User: The target is a BolA family transcriptional regulator from Vitrella brassicaformis.

Target sequence: MGPVYDAIERKLTEELSPTSLEIVDESAGHADHLGMQEEPHKFAGGETHFRIDVTSEMFEGLSRVKRHQLVYKILDEEIKNAIHAISINAQAPE

Starting nanobody, numbered sequentially: QVQLQESGGGLVQPGGSLRLSCAASGTSFDLYFMGWYRQAPGKERELVASILSSSKTRYAESVEGRFTISRDNVKNTLYLQMNSLKPEDTAMYYCRDFLDLSWGQGTQVTVSS

Computed backbone of the complex, before any changes:
């Protein structure tokens, strides 16, 4: 796993104590286009597209908008510096 | 932005009690999603107590039954009532707004005979 993946996993685990966490790096399908388009820098290691499914009691009583805001805040550095597209499914436990 | 100011720490004997306060201010403040953390020397910060947006309260196993988190929405203040204090509770205590993820400066609690 690359350094952006590892940072996402660490930060979400630390801040949300999730009961379920799945992180999928979807960058492979997009990396060819980015390399042709913008001469991307190697700074982020090519990890630019992620899908995240996270379940946490921290989301109980939060609206969908606030759940997304929380995840974005936790990952602020990665989103600003590496992630180009992120898809978040944030659920409270049953 | 949310601003947080902790108070109420001090030196107390084992078995004693303290009540920590966290005064919150700012343009968008919500006492329903906050928590208390502590950090002992040489250790990582750990969550001690939280109140979730659902109003459900959570406690670390080491403090359950001894500590109580509460809030006063008129005074915009979060509290941590700490009873039956032990030397192991010695730490810098911080409050945190979970949506803003900002920290206060902390208040020191020292439990010593």
């Amino acid at each position: 796993m690359g350094p952006v993946y590892d940072a996402i996993e660490r930060k979400l685990t630390e801040e949300l104590s999730p009961t379920s966490l799945e992180i999928v790096d979807e960058s492979a399908g997009h990396a060819d286009h980015l390399g042709m388009q913008e001469e991307p820098h190697k700074f982020a290691g090519g990890e630019t597209h992620f899908r995240i499914d996270v379940t946490s009691e921290m989301f109980e009583g939060l609206s969908r908008v606030k759940r997304h805001q929380l995840v974005y805040k936790i990952l602020d550095e990665e989103i600003k510096n590496a992630i180009h597209a992120i898809s978040i499914n944030a659920q409270a436990p049953e | 932005q949310v601003q947080l100011q902790e108070s109420g720490g001090g030196l107390v004997q084992p078995g004693g009690s303290l009540r920590l306060s966290c005064a919150a201010s700012g343009t968008s403040f919500d006492l329903y999603f906050m928590g208390w953390y502590r950090q002992a020397p040489g250790k990582e910060r750990e969550l001690v107590a939280s109140i979730l947006s659902s109003s459900k309260t959570r406690y670390a196993e080491s403090v359950e039954g001894r500590f109580t988190i509460s809030r006063d929405n008129v005074k915009n203040t979060l509290y941590l009532q700490m009873n039956s204090l032990k030397p192991e509770d010695t730490a810098m205590y911080y409050c945190r707004d979970f949506l803003d993820l900002s920290w206060g400066q902390g208040t020191q609690v020292t439990v010593s005979s």

Expert: All structures and binding outcomes here are computed predictions, not experimental measurements.

User: What happens with binder mutations Ser55 to Gly in CDR2 and Leu99 to Val in CDR3?

Expert: Ser55 has no lasting target contact, and Leu99 only grazes the target's Lys66 and Lys73. The pair is predicted to impair binding, so the starting design remains the current lead. No reliable pose emerges, and those sparse contacts don't explain the loss.

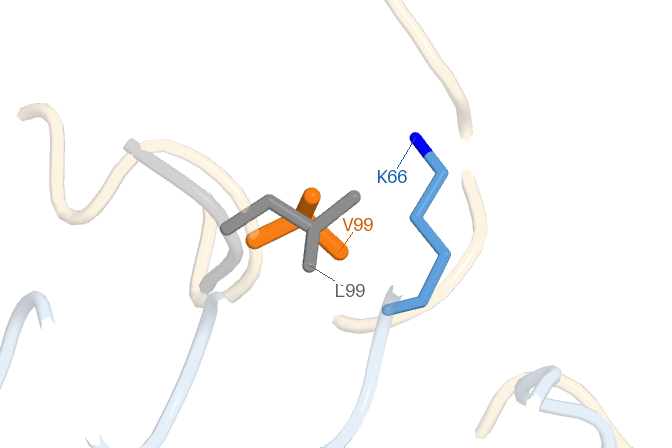
Leu99 to Val near Lys66, with the old side chain gray, the new one orange and target residues blue. In every panel, a dashed line is a polar contact in that particular model; some don't hold up in repeat predictions, and the text doesn't count them.

User: What about Leu99 to Pro with Leu101 to Pro?

Expert: Leu101, also in CDR3, rests against the target's helical Leu70, Lys73 and Ile74, while Leu99 is peripheral. Predicted affinity decreases, and the placement is uncertain. Proline restricts the backbone and lacks leucine's reach, so either mutation could disturb the loop's fit.

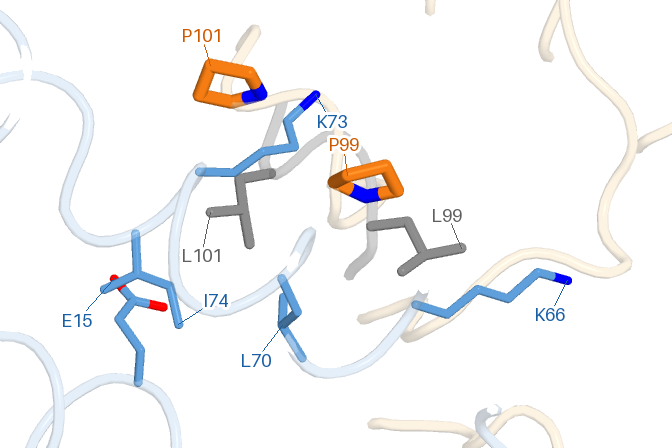
Leu99 to Pro and Leu101 to Pro, with target Glu15, Lys66, Leu70, Lys73 and Ile74.

User: And Phe98 to Leu alone?

Expert: Phe98 in CDR3 packs against the target's Met58. This variant is predicted to bind worse, with no dependable pose. Among these neighbors, a smaller side chain may leave the methionine less well covered.

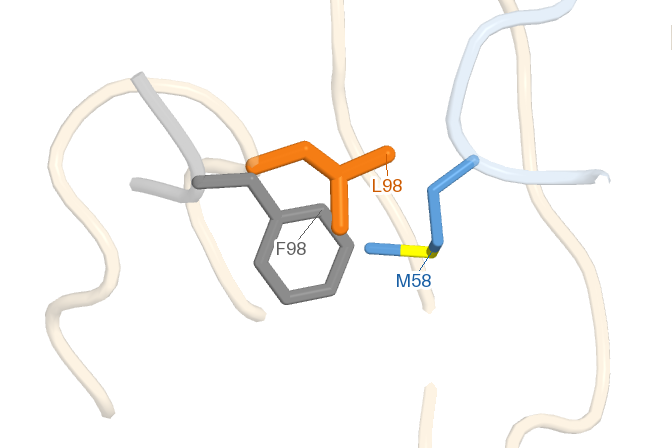
Phe98 to Leu beside target Met58.

User: How does Phe33 to Ser with Asp100 to Trp fare?

Expert: Phe33 in CDR1 covers the target's hydrophobic Met58, Leu62 and Leu70, and Asp100 in CDR3 forms a salt bridge with target Lys73. Predicted affinity is lower. The model settles on no clear pose. Serine gives up packing surface and tryptophan gives up the charge, and either could be responsible.

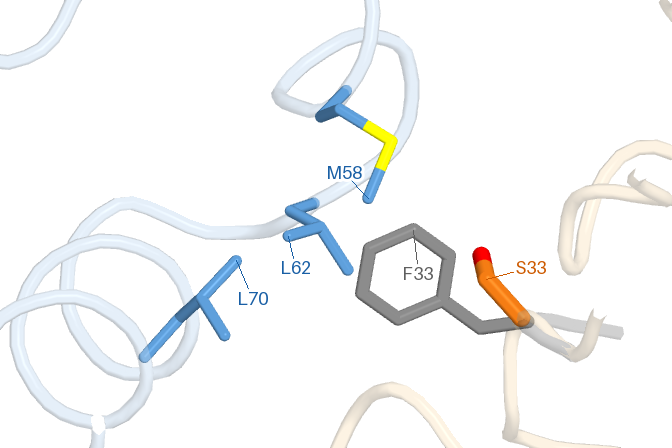
Phe33 to Ser, overlaid on the earlier design's pose, with target Met58, Leu62 and Leu70.

User: What if Phe33 goes to His?

Expert: This swaps the ring on that same hydrophobic patch for a smaller, polar one. Predicted affinity is about unchanged, and the lead stays. His33 packs against Met58 and Leu62 and hydrogen-bonds to the Met58 backbone, but loses Leu70. Binder Leu99 now meets Leu62, while binder Ser53 loses its hydrogen bond to target Gly61 and its packing there and on Leu62. The gains and losses plausibly cancel.

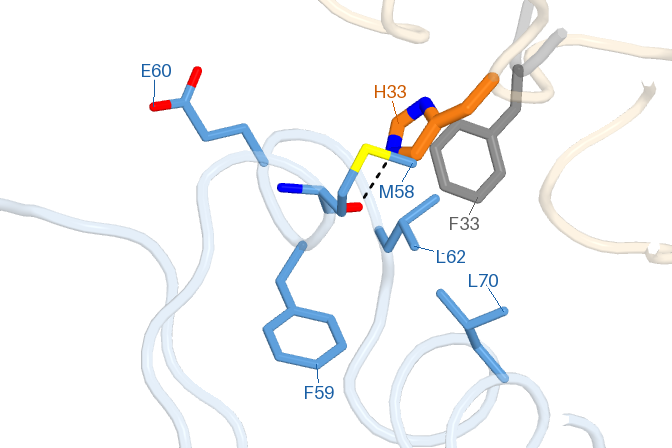
Phe33 to His, with target Met58, Phe59, Glu60, Leu62 and Leu70.

User: What about Phe98 to Pro with Leu101 to Ile?

Expert: Phe98 lies against target Met58, and Leu101 against Leu70, Lys73 and Ile74. The variant scores below the current lead in predicted binding and has no trustworthy pose. Proline and the beta-branched isoleucine both constrain the backbone, so either might reshape CDR3.

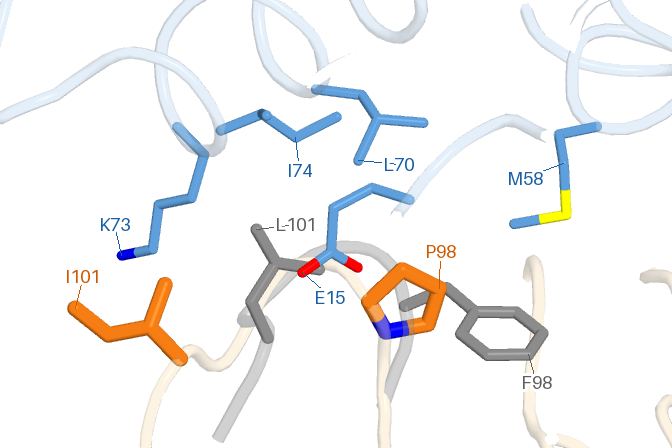
Phe98 to Pro and Leu101 to Ile, overlaid on the earlier design's pose, with target Glu15, Met58, Leu70, Lys73 and Ile74.

User: And Leu99 to Val by itself?

Expert: In the current lead, Leu99 just brushes target Lys66 and Lys73. The mutation is predicted to impair binding and leaves the pose unresolved. It is therefore unfavorable here even without Ser55 to Gly, though the contacts don't show why.

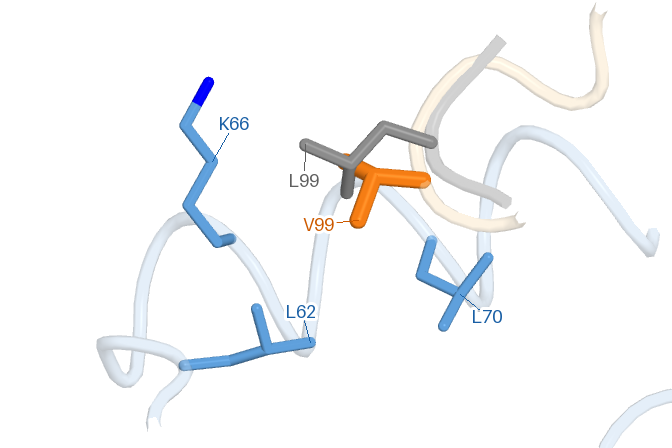
Leu99 to Val, with target Leu62, Lys66 and Leu70.

User: What happens when Phe33 to His and Phe98 to Leu are combined?

Expert: Both phenylalanines touch target Met58, and Phe33 also reaches Leu62 and Leu70. Predicted affinity increases, making this the current lead. His33 and Leu98 both pack on Met58, and His33 hydrogen-bonds to its backbone. Again, binder Leu99 picks up Leu62 and Ser53 lets go of Gly61 and Leu62. Neither mutation helps alone, which suggests that the two side chains fit around the methionine as a pair.

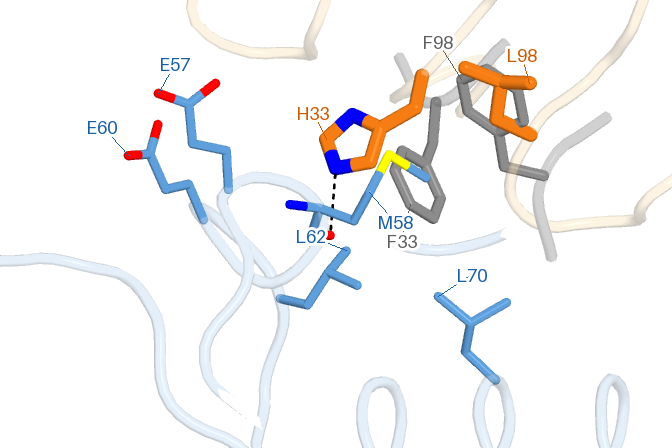
Phe33 to His and Phe98 to Leu, with target Glu57, Met58, Glu60, Leu62 and Leu70.

User: How about the binder's Arg58 to Lys?

Expert: In the current lead, this CDR2 arginine makes only glancing contact with target Ser17. The variant is predicted to bind about as well, and Arg58 is kept. Lys58 forms a salt bridge with target Glu57, but exposed ion pairs often add little because water competes for both charges.

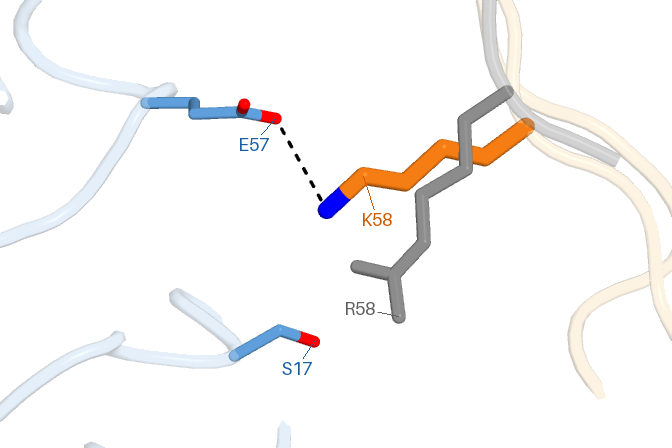
Arg58 to Lys, with target Ser17 and Glu57.

User: And Leu52 to Gln with Asp100 to Trp?

Expert: Leu52 in CDR2 leans on target Glu57, and Asp100 pairs with target Lys73. Predicted affinity decreases sharply, with no credible pose. Both variants carrying Trp100 fall behind, which is consistent with a need for negative charge there, but neither isolates it. The more polar Gln52 could also contribute.

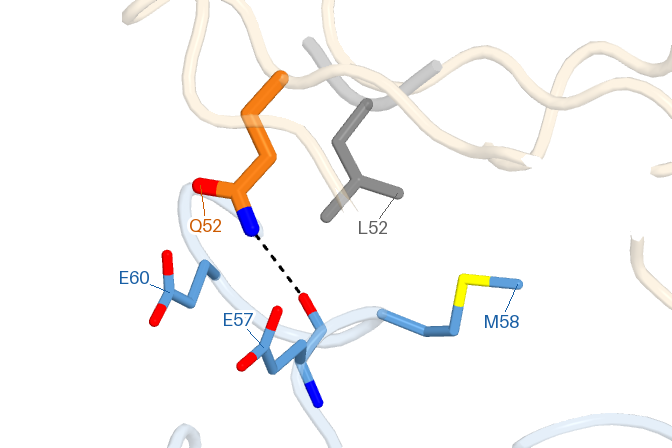
Leu52 to Gln, with target Glu57, Met58 and Glu60.

User: What about Tyr32 to Gln with Asp100 to Glu?

Expert: Tyr32 in CDR1 has no consistent target contact, and Asp100 holds the salt bridge to Lys73. These mutations are predicted to improve binding, and both enter the current lead. Gln32 stays off the target, while Glu100 keeps the bridge. Its longer side chain may reach the lysine more comfortably, though an indirect effect of Gln32 is also possible.

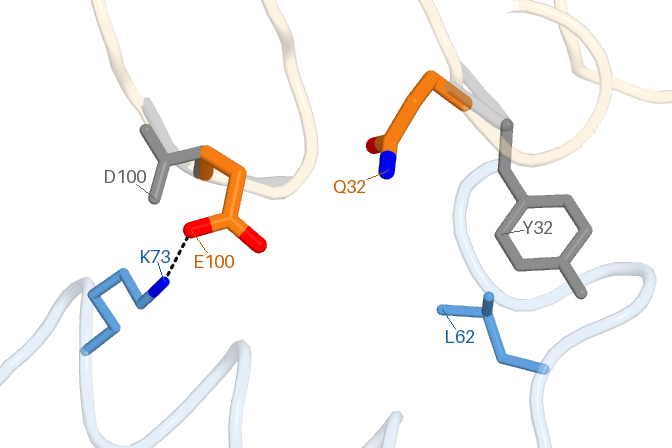
Tyr32 to Gln and Asp100 to Glu, with target Leu62 and Lys73.

User: What does Leu99 to Val do in this background?

Expert: Leu99 now packs against target Leu62. Predicted affinity is higher, and Val99 joins the current lead. It keeps the Leu62 contact, and its backbone hydrogen-bonds to Lys73. Binder His33 adds a hydrogen bond to the target's Glu60 backbone, and Glu100 adds a salt bridge to Lys66. Since the same mutation is unfavorable in the starting design, the shorter side chain probably helps the loop settle only once its neighbors have changed.

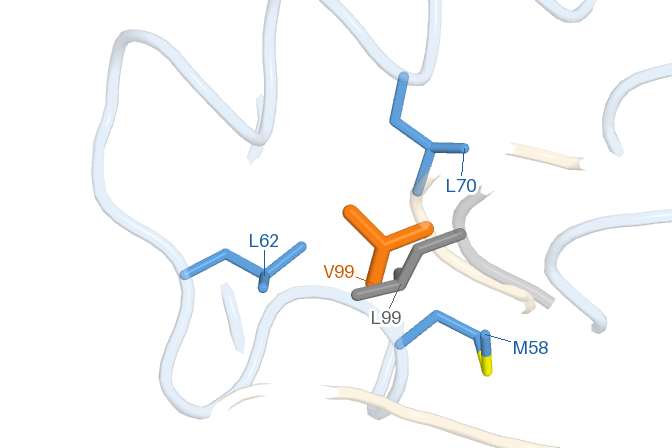
Leu99 to Val, with target Met58, Leu62 and Leu70.

User: What if Leu98 goes back to Phe?

Expert: Leu98 sits against target Met58. The reversion is predicted to bind far worse. Phe98 still touches Met58, but the backbone hydrogen bond from Val99 to Lys73 disappears. The ring that suits the starting design may displace CDR3 in these altered surroundings.

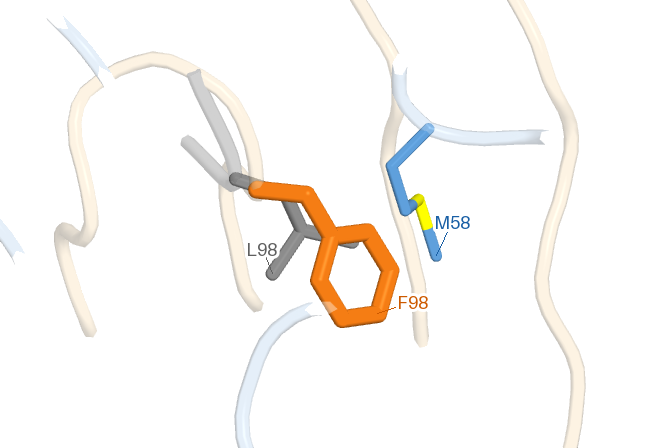
Leu98 to Phe beside target Met58.

User: How does His33 to Tyr with Glu100 to Ile fare?

Expert: His33 packs on target Met58 and hydrogen-bonds to the backbone of Met58 and Glu60, while Glu100 bridges Lys66 and Lys73. Predicted affinity is much lower, and no firm pose is found. Tyrosine probably cannot reproduce histidine's bonding geometry, and isoleucine cannot pair with lysines. Their separate costs are unknown.

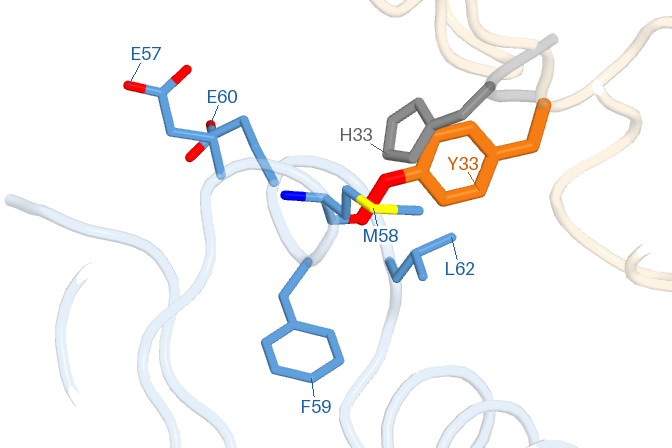
His33 to Tyr, with target Glu57, Met58, Phe59, Glu60 and Leu62.

User: And Leu98 to Trp with Val99 to Gln?

Expert: Leu98 contacts target Met58, and Val99 touches Leu62 and bonds to Lys73 through its backbone. The variant scores far below the current lead in predicted binding, without a convincing pose. Tryptophan may be too bulky, as phenylalanine appears to be here, and glutamine puts a polar group by a hydrophobic residue.

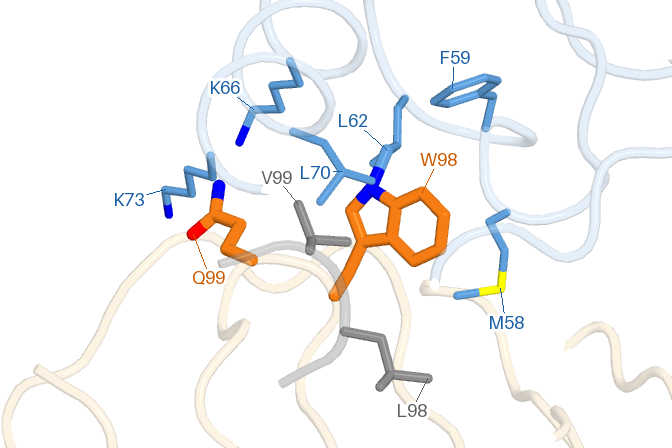
Leu98 to Trp and Val99 to Gln, with target Met58, Phe59, Leu62, Lys66, Leu70 and Lys73.

User: What about His33 to Tyr with Leu101 to Ile?

Expert: His33 grips the target backbone at Met58 and Glu60, and Leu101 covers Leu70, Lys73 and Ile74. The pair is predicted to impair binding severely, and the pose is undetermined. Tyrosine may disrupt the hydrogen bonds, or isoleucine may fit the helix poorly. Each appears only alongside another mutation, so neither can be singled out.

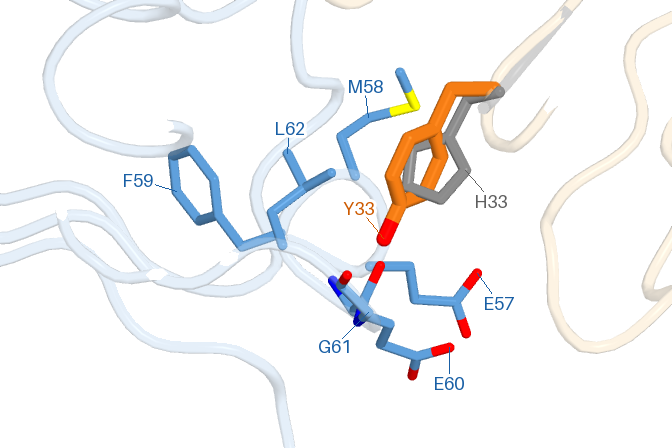
His33 to Tyr, overlaid on the earlier design's pose, with target Glu57, Met58, Phe59, Glu60, Gly61 and Leu62.

User: Which design is best overall, and what does this target want?

Expert: The best carries Tyr32 to Gln, Phe33 to His, Phe98 to Leu, Leu99 to Val and Asp100 to Glu. It is predicted to bind far better than the starting nanobody, with moderate confidence in the modelled interface.

Final sequence: QVQLQESGGGLVQPGGSLRLSCAASGTSFDLQHMGWYRQAPGKERELVASILSSSKTRYAESVEGRFTISRDNVKNTLYLQMNSLKPEDTAMYYCRDLVELSWGQGTQVTVSS

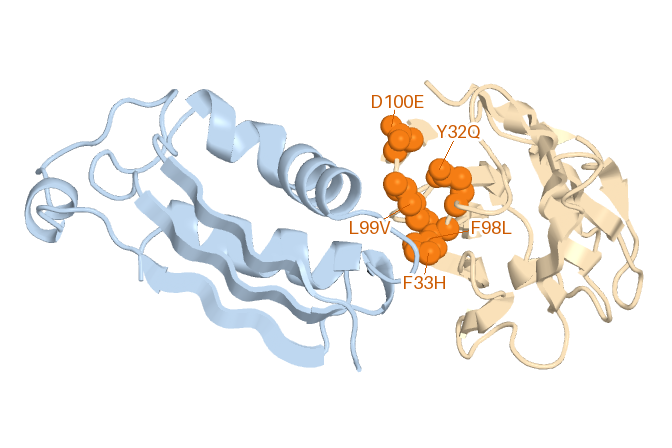
The whole final complex, with the target pale blue, the binder pale orange and side chains that differ from the start as orange spheres.

The predictions favor compact packing around target Met58, from binder His33 and Leu98 together, with the histidine also bonding to the target backbone. Given those neighbors and Glu100, they favor a small hydrophobic valine at 99 against target Leu62. An acidic residue at 100 suits target Lys66 and Lys73, and leucine at 101 covers the helix at Leu70 and Ile74.

Around this core, binder Leu52 packs on target Glu57, Lys56 pairs with Glu57 and Glu60, and Arg96 with Glu15, though no variant tests these individually. Binder Arg58 hydrogen-bonds to target Ser17, and lysine seems equally acceptable there.

The predictions disfavor an aromatic ring at 98 in the final setting. Less certainly, since these come only in pairs, they disfavor proline in CDR3, serine or tyrosine at 33, isoleucine at 101 and losing the charge at 100. Positions 33, 98 and 99 are best chosen together, because what the predictions favor at each depends on its neighbors.